# Side-chain substitutions in an antibody Fv modelled against a ribosomal subunit interface protein

The target was a ribosomal subunit interface protein from Anatilimnocola, possibly a single domain of it.

Target sequence: MLIQVNTDNHIEGKTSLQDWVRNEVDSSLGRFQPQLTRVEVFLSDVNSHKKSEVDKQCTVEARWSGLDPIAVTKNSPTVEEALAAALDSMIITLDSRIEKLRDAKRHSSMGSGGAEI

Starting Fv, numbered sequentially along each chain: VH: DVQLQESGPSLVKPSQTLSLTCSVTGDSITILGWSWIRKFPGNRLEYMGYVSDTGSTYYNPSLKSRISITRDTSKNQYYLDLNSVTTEDTATYYCANFSLDYWGQGTLVTVSA VL: DIVLTQSPATLSVTPGNSVSLSCRASQSVLIRLHWYQQKSHESPRLLIKFADTLMSGIPSRFSGSGSGTDFTLSINSVETEDFGMYFCQQHSNYLATFGGGTKLEIK

In silico complex, binder last:
């Protein structure tokens, strides 16, 4: 699984931050391999000049083989909590996608047994 | 390659302030947050709080009126102050990163008359 | 507040036998449950992250399972170096909480 980390100009994108994000993604989303092929993480500070308590934004985009990407966005006062919230939301979303794929396979199998051409 | 080292007194008198330093090497304390944890006699762990990448602090409610976590980014150090200590504050104190996968060695602080 | 309850408090085992340690959360933590080992005079060591992900350098005899509220740490064929304290941990609302621990001791 390819993991890419992007930061805006207001967040220092040092190797230790990138390594931490990769480890969090791999540890939480690795269970969705081999279908999950790429994860991109975007970290930004969206309110650097405003009086706001929630100024870190994390977007996690997951690419699933042969399907449209899924993206979730969360805001928090800290990078750690923004990433945690985004990963939790992504897990819930990916579990739901797996259930839909199982239902589609089940209906396809039922249809293939019905008629002779 | 991150290393953390606690330093400070091993003995503090009741009603005084317990003050500890964590020195961090191999990473900047401005990238992610940093934590203080303590282990009481009897092996109970208590998370005390942390300081964020921007210097914002978050404290265990049980300690909120007594605890202060600060940092000095030029020294790559962060600090614990625990006011008005009692013998119940006798514990081994650890510094650690936010994810709790890098820990210092721990320092035993005894609160005794 | 999320409370983590570990059982048993003490587990006596003969080296070579297998054991399981339990951690229950007072409300769902999804898969955000982590396991630590602490030996005498040492710092806690992260063994398992996100319920089942074994950390690099940790022997394969350790494994984790569970989700939601019920989690298990398993040690297959306990070795003498495995004796010590084991803690579960979760993070929510900027703060970590730890279970009360399980002491693994020689029988």
């Amino acid at each position: 699984m390819l993991i890419q980390v992007n930061t805006d100009n207001h967040i220092e994108g040092k190797t230790s931050l990138q390594d931490w994000v990769r480890n969090e993604v791999d540890s939480s989303l690795g269970r969705f391999q081999p279908q999950l092929t790429r994860v991109e993480v975007f970290l930004s500070d969206v309110n650097s000049h405003k009086k706001s308590e929630v100024d870190k934004q994390c977007t996690v985009e997951a690419r699933w083989s042969g399907l449209d990407p899924i993206a979730v966005t969360k805001n928090s006062p800290t990078v750690e909590e923004a990433l945690a919230a985004a990963l939790d939301s992504m897990i819930i979303t990916l579990d739901s996608r797996i259930e839909k794929l199982r239902d589609a396979k089940r209906h396809s199998s039922m249809g293939s047994g019905g008629a002779e051409i | 390659d991150v290393q953390l080292q606690e330093s400070g007194p091993s003995l503090v008198k009741p009603s005084q302030t317990l003050s500890l330093t964590c020195s961090v090497t191999g990473d900047s304390i401005t990238i992610l947050g940093w934590s203080w944890i303590r282990k009481f006699p009897g092996n109970r762990l208590e998370y005390m709080g942390y300081v964020s990448d921007t210097g914002s602090t978050y404290y265990n409610p049980s300690l909120k009126s007594r605890i202060s976590i600060t940092r000095d980014t030029s020294k790559n150090q962060y600090y614990l102050d625990l006011n008005s200590v009692t013998t119940e504050d006798t514990a081994t104190y650890y510094c650690a990163n936010f994810s709790l996968d890098y820990w210092g060695q721990g320092t035993l602080v005894t609160v005794s008359a | 507040d999320i409370v983590l309850t570990q059982s048993p408090a003490t587990l006596s085992v003969t080296p070579g036998n297998s054991v399981s340690l339990s951690c229950r959360a007072s409300q769902s933590v999804l898969i955000r449950l982590h396991w630590y080992q602490q030996k005498s005079h040492e710092s806690p060591r992260l063994l398992i992250k996100f319920a089942d992900t074994l950390m690099s350098g940790i022997p394969s005899r350790f494994s984790g399972s569970g989700s939601g509220t019920d989690f298990t740490l398993s040690i297959n064929s306990v070795e003498t170096e495995d004796f010590g304290m084991y803690f579960c941990q979760q993070h929510s609302n900027y703060l970590a909480t730890f279970g009360g621990g399980t002491k693994l001791e020689i029988k």

All structures and binding changes described here were predicted by computer, not measured.

## 1. VH F98R and VL H91N

The first variant replaced VH Phe98, which lay against target Glu80, and VL His91, which had no consistent target contact. Predicted affinity decreased sharply relative to the starting design, the initial reference. No reliable binding geometry emerged, and this comparison alone could not separate the two substitutions.

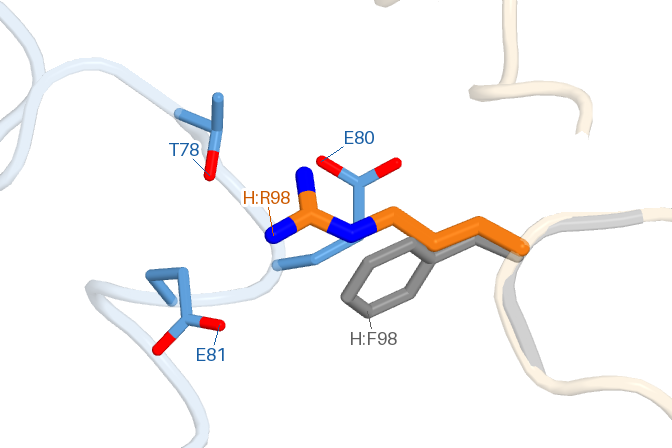
VH F98R overlaid on the reference pose near target Thr78, Glu80 and Glu81, with the old side chain gray, the new one orange and target residues blue. Dashes in these pictures mark polar contacts in a single prediction; a bond that most other predictions lack is treated as absent in the text.

## 2. VH F98R

The ring beside target Glu80 was next exchanged for arginine on its own. Computed binding again went far down, with no dependable pose, so VL H91N was not needed for the loss. Although arginine complements glutamate in charge, the site probably depended on the flat, nonpolar shape of phenylalanine.

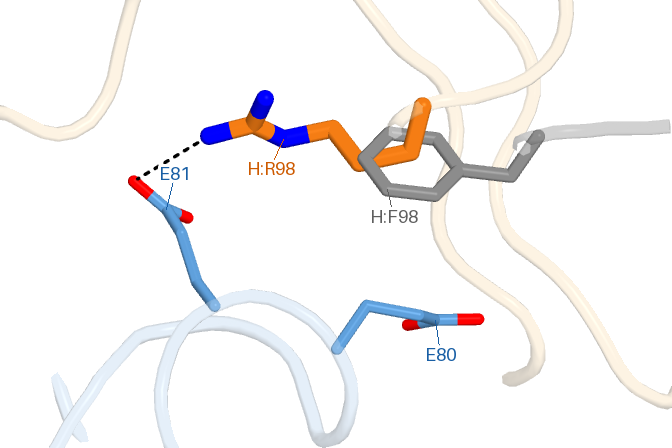
VH F98R with target Glu80 and Glu81.

## 3. VH L32I

VH Leu32, nestled among target Leu17, Trp20, Val79 and Glu80, became its isomer isoleucine. This was predicted to destabilize the complex severely, and the Fv's placement became uncertain. Isoleucine branches closer to the backbone, which suggests that hydrophobicity without the matching shape was insufficient.

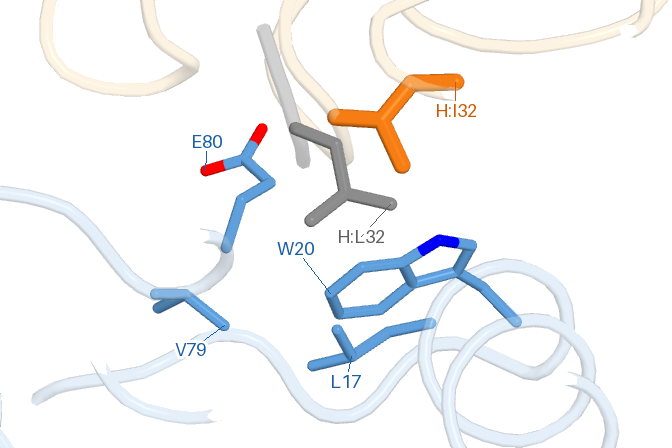
VH L32I superimposed on the reference pose, with target Leu17, Trp20, Val79 and Glu80.

## 4. VL L30N

Asparagine replaced VL Leu30, which rested on target Asp88 and Ile92. The substitution was predicted to be deleterious. The new contacts could not be established, but a polar amide would plausibly cover Ile92 less well than leucine.

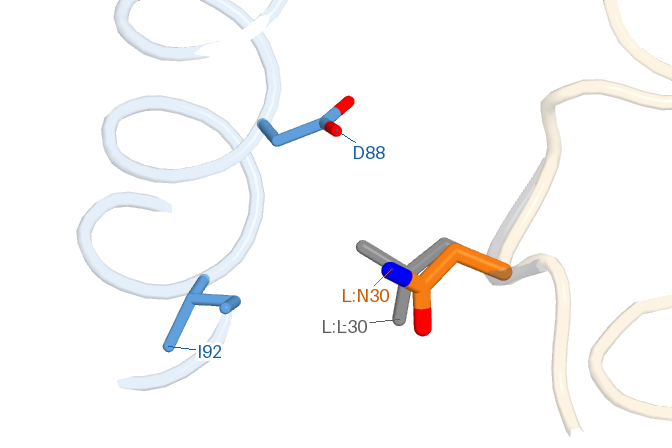
VL L30N overlaid on the reference pose beside target Asp88 and Ile92.

## 5. VH S99G

This substitution removed the side chain of VH Ser99, a residue hydrogen-bonded to target Trp20. It was expected to reduce affinity and left the pose unresolved. Loss of the hydroxyl, or greater flexibility in CDR-H3, could have been responsible.

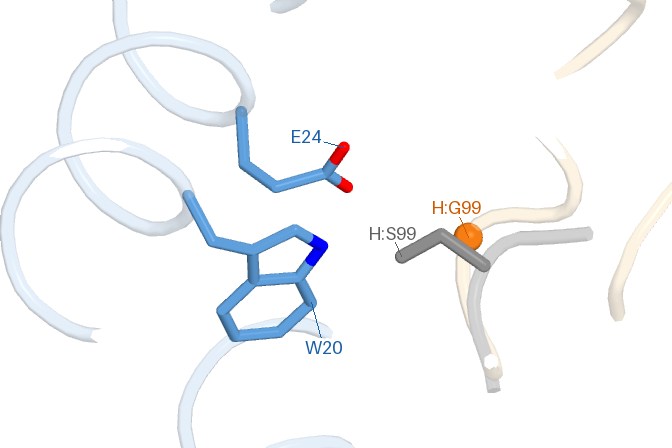
VH S99G with target Trp20 and Glu24.

## 6. VH F98R and VL Y94L

Arginine in place of VH Phe98, the neighbour of target Glu80, was combined with leucine at VL Tyr94, which touched target Pro77 and Glu81 and made a backbone hydrogen bond with the latter. Predicted affinity fell steeply, and no trustworthy arrangement was found. Since F98R did this alone, little could be inferred about Y94L.

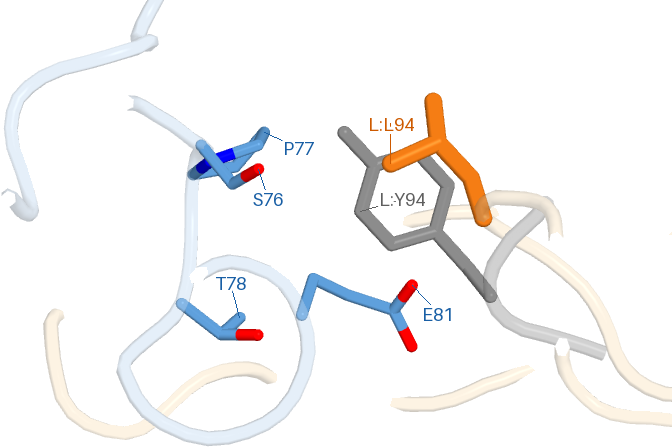
VL Y94L with target Ser76, Pro77, Thr78 and Glu81.

## 7. VH L32F

Phenylalanine took the place of VH Leu32 among target Leu17, Trp20, Val79 and Glu80. Computed binding went down, though less drastically than with isoleucine, and the geometry was again uncertain. Both results pointed to a site fitted to leucine's size and branching.

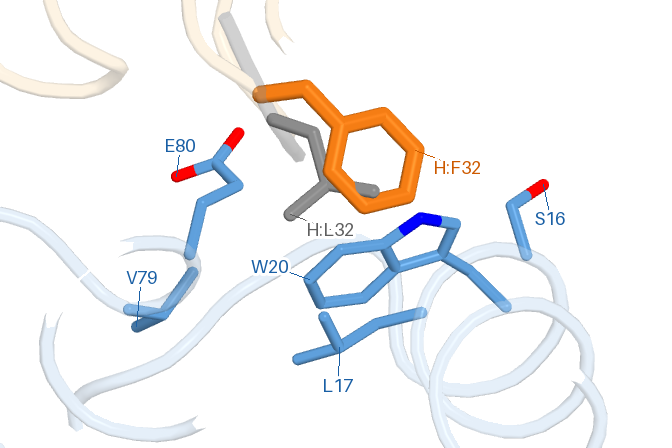
VH L32F with target Ser16, Leu17, Trp20, Val79 and Glu80.

## 8. VL R32K

VL Arg32 formed a salt bridge with target Asp88, leaned on Ala84 and hydrogen-bonded to its backbone. Changing it to lysine was predicted to destabilize the complex. No firm pose was obtained, but arginine's branched guanidinium group can serve two partners at once, which lysine's single amino group probably could not do here.

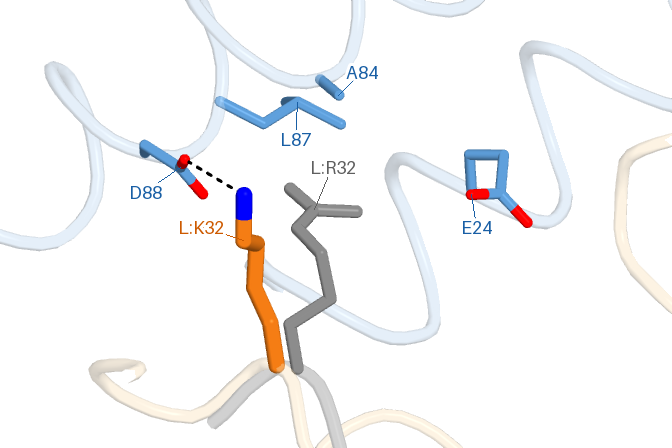
VL R32K with target Glu24, Ala84, Leu87 and Asp88.

## 9. VH I31F

VH Ile31, in contact with target Glu12, Lys14 and Leu17, was changed to phenylalanine. Predicted affinity decreased, and the variant could not be placed with confidence. The ring may have been too bulky for this junction of loop and helix.

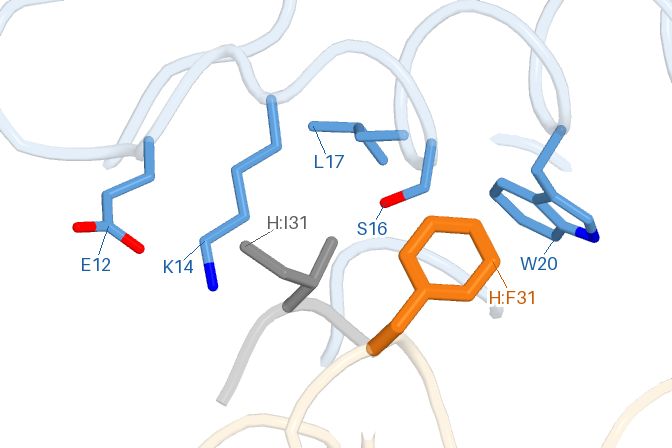
VH I31F with target Glu12, Lys14, Ser16, Leu17 and Trp20.

## 10. VL F50R

Arginine was introduced for VL Phe50, which lay across the target helix at Glu24, Ser27 and Ser28. The change was expected to reduce affinity and gave no well-defined complex. A ring probably covered this surface better than a flexible cation, which might also have been repelled by target Arg31.

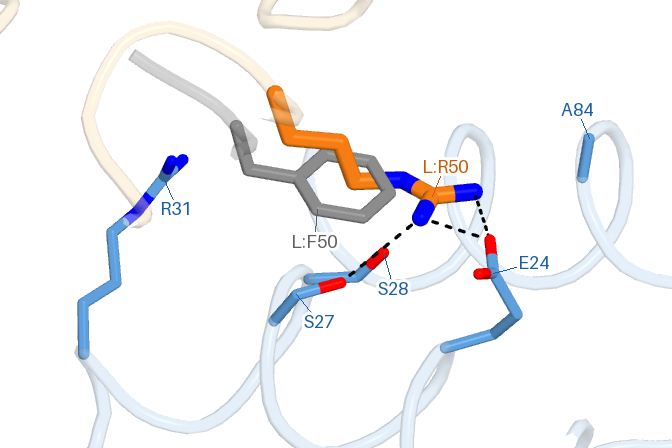
VL F50R with target Glu24, Ser27, Ser28, Arg31 and Ala84.

## 11. VL D52Q

VL Asp52, the salt-bridge partner of target Arg31, became glutamine. Predicted affinity increased markedly, and this variant became the reference. Gln52 lay against Arg31 without the ion pair. The contacts did not explain the gain, although an exposed salt bridge can contribute little, and removing a negative charge may have suited this acidic target.

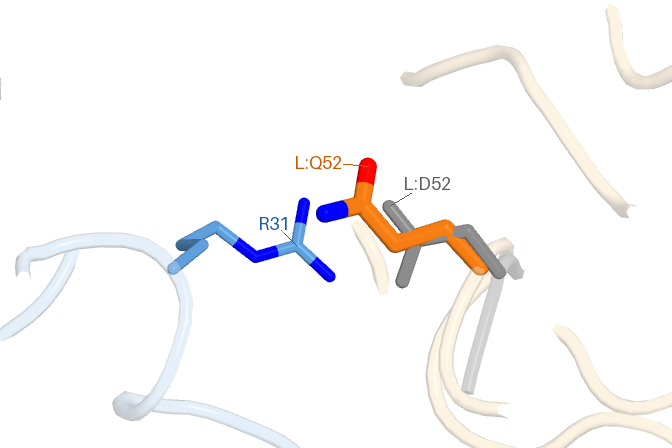
VL D52Q with target Arg31.

## 12. VH S99V

In the reference carrying VL Gln52, valine replaced VH Ser99, the hydrogen-bond partner of target Trp20. The substitution was predicted to be strongly deleterious, with no credible pose. Like glycine, valine lacks a hydroxyl, and its branched bulk may also have crowded the site.

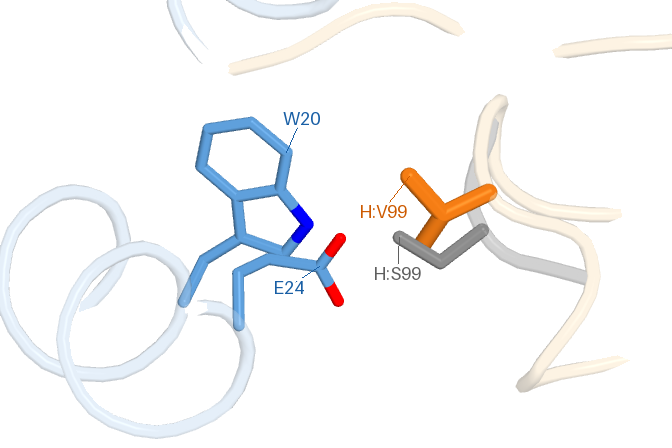
VH S99V superimposed on the reference pose near target Trp20 and Glu24.

## 13. VL Y94L

Leucine was now tested alone at VL Tyr94, which in this reference touched target Pro77 and Glu81, hydrogen-bonded to Ser76 and made a backbone hydrogen bond with Glu81. The change was predicted to be neutral and was not retained. Leu94 kept only the packing on Glu81, while VL Arg32 added packing on target Asp88. Tyrosine's other contacts thus appeared dispensable.

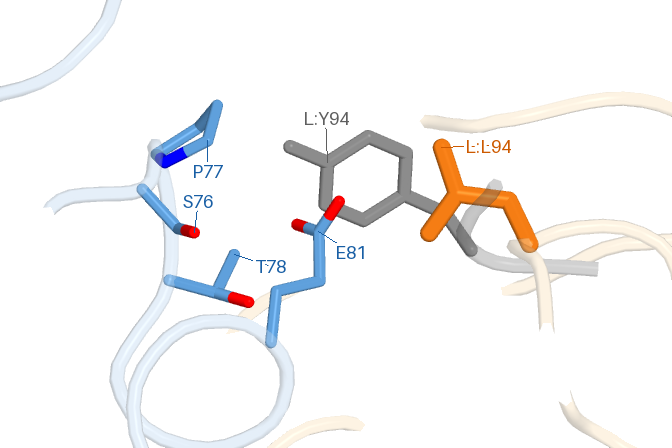
VL Y94L with target Ser76, Pro77, Thr78 and Glu81.

## 14. VH T54S and VL Y94R

Serine replaced VH Thr54, which only grazed target Lys56, and arginine replaced VL Tyr94 beside target Ser76, Pro77 and Glu81. Computed binding went up, and both substitutions entered the reference.

VL Arg94 formed a salt bridge with Glu81, whereas VH Ser54 made no lasting contact. VH Tyr50 gained a hydrogen bond to Glu81 and packing on target Thr78, which VH Tyr58 released, and VH Asp101 came near the like-charged target Glu24. The pairing with Glu81 was a plausible cause of the gain, but neither substitution was tested alone.

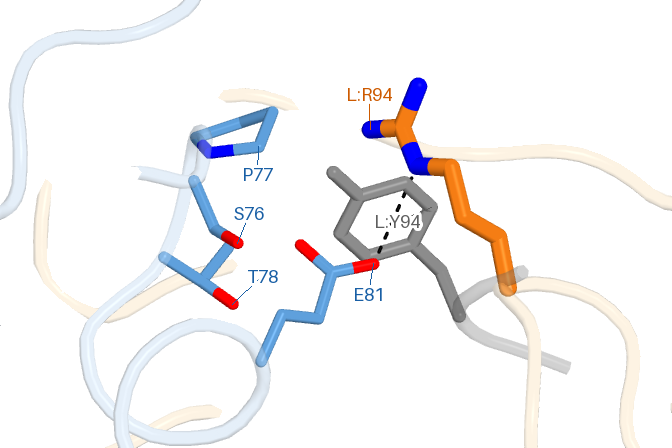
VL Y94R with target Ser76, Pro77, Thr78 and Glu81.

## 15. VH I31W and VL R32Y

Aromatic residues replaced VH Ile31, which touched target Glu12, Lys14 and Leu17, and VL Arg32, which engaged target Ala84 and Asp88. The pair was expected to reduce affinity greatly, and the binding mode was left in doubt. Either could have contributed, since tryptophan is larger still than the phenylalanine of variant 9 and tyrosine cannot form the salt bridge.

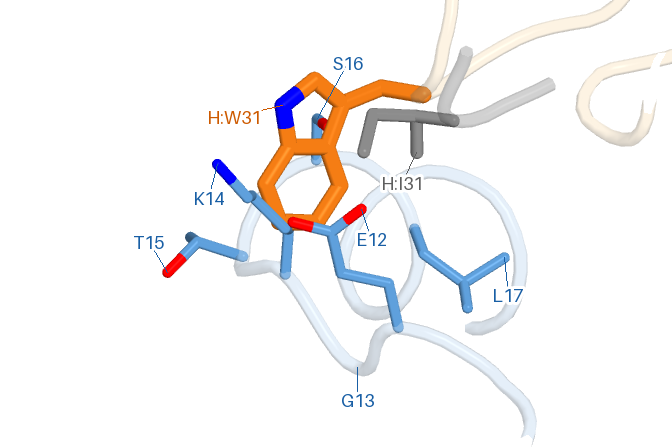
VH I31W overlaid on the reference pose beside target residues Glu12 through Leu17.

## 16. VH D101K

This substitution reversed the charge of VH Asp101, close to target Glu24. Predicted affinity decreased. Lys101 found no steady target partner, and the hydrogen bond between VH Ser99 and target Trp20 disappeared. The aspartate may have supported the shape of CDR-H3, a role outweighing any repulsion.

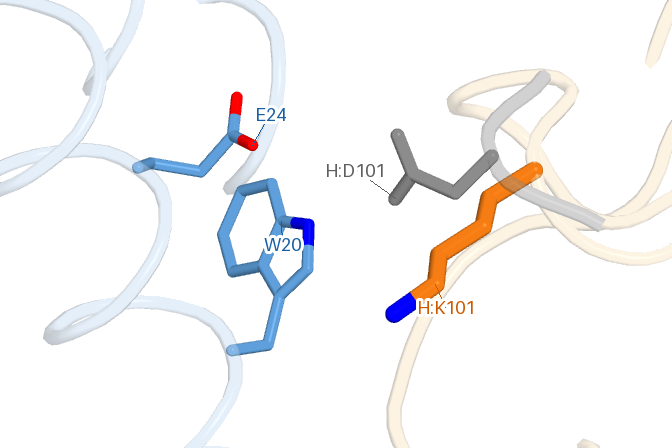
VH D101K with target Trp20 and Glu24.

## 17. VL Q52R and VL T53R

Arginines replaced VL Gln52, which rested on target Arg31, and VL Thr53, which touched target Ser27 and hydrogen-bonded to its backbone. Computed binding went down substantially. Arg52 lost contact with the target, while Arg53 still touched Ser27 but traded the hydrogen bond for a salt bridge with target Asp26. VH Tyr50 added packing on target Glu81. Repulsion from Arg31 or the missing hydrogen bond could have outweighed these gains, but the two effects were not separated.

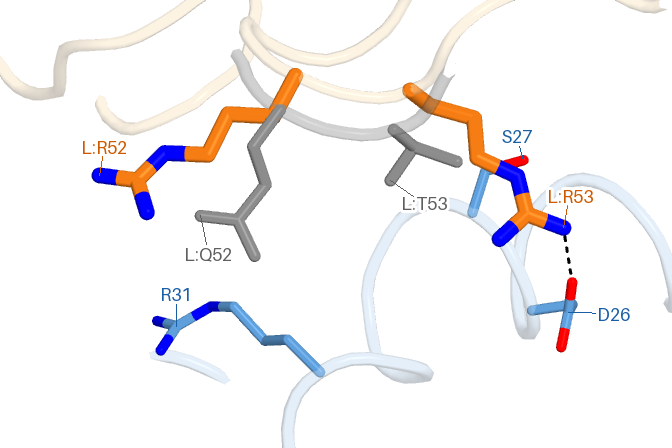
VL Q52R and T53R with target Asp26, Ser27 and Arg31.

## 18. VH Y50M

Methionine replaced VH Tyr50, which lay on target Thr78 and hydrogen-bonded to Glu81. This was predicted to destabilize the complex, even though VH Asp101 no longer approached target Glu24. Met50 made no persistent target contact, suggesting that tyrosine's ring, its hydroxyl or both mattered.

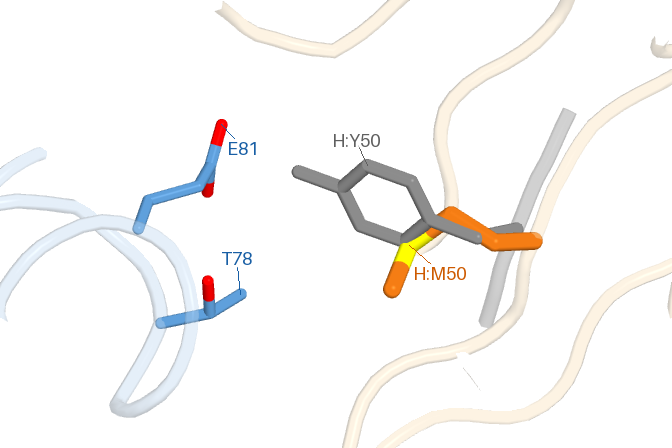
VH Y50M with target Thr78 and Glu81.

## What the predictions favored

Variant 14 was the best design overall, carrying VL D52Q, VH T54S and VL Y94R. Its interface was modelled with confidence, and its predicted affinity was far above that of the starting Fv.

Final sequence: VH: DVQLQESGPSLVKPSQTLSLTCSVTGDSITILGWSWIRKFPGNRLEYMGYVSDSGSTYYNPSLKSRISITRDTSKNQYYLDLNSVTTEDTATYYCANFSLDYWGQGTLVTVSA VL: DIVLTQSPATLSVTPGNSVSLSCRASQSVLIRLHWYQQKSHESPRLLIKFAQTLMSGIPSRFSGSGSGTDFTLSINSVETEDFGMYFCQQHSNRLATFGGGTKLEIK

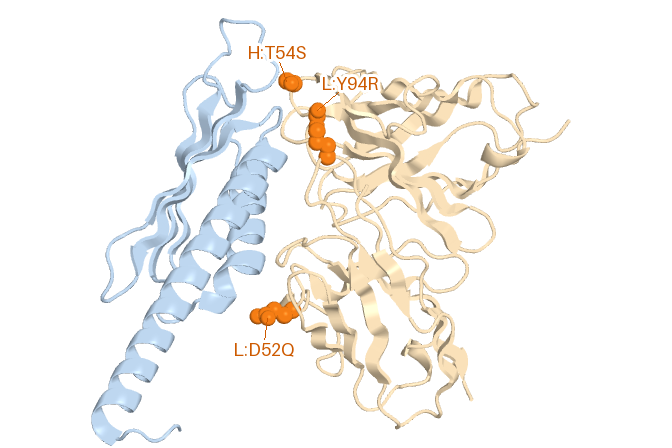
The final complex, with the target pale blue, the Fv pale orange and side chains that differ from the start shown as orange spheres.

The predictions favored closely fitted nonpolar side chains: VH Ile31 by target Leu17, VH Leu32 between Leu17, Trp20 and Val79, VH Phe98 on Glu80, VL Leu30 on Ile92, and VL Phe50 along the helix from Glu24 to Ser28. Among polar contacts, they favored a small hydroxyl at VH Ser99 for target Trp20, VL Arg32 for Ala84 and Asp88, VH Tyr50 for Thr78 and Glu81, and neutral VL Gln52 beside Arg31. VL position 94 was more permissive, and its arginine paired with target Glu81 in the best design.

The computed results argued against adding bulk at VH positions 31, 32 and 99, moving the branch of VH Leu32, or reversing the charge of VH Asp101. Above all, they discouraged trading a well-seated ring for arginine merely because a target glutamate lay nearby.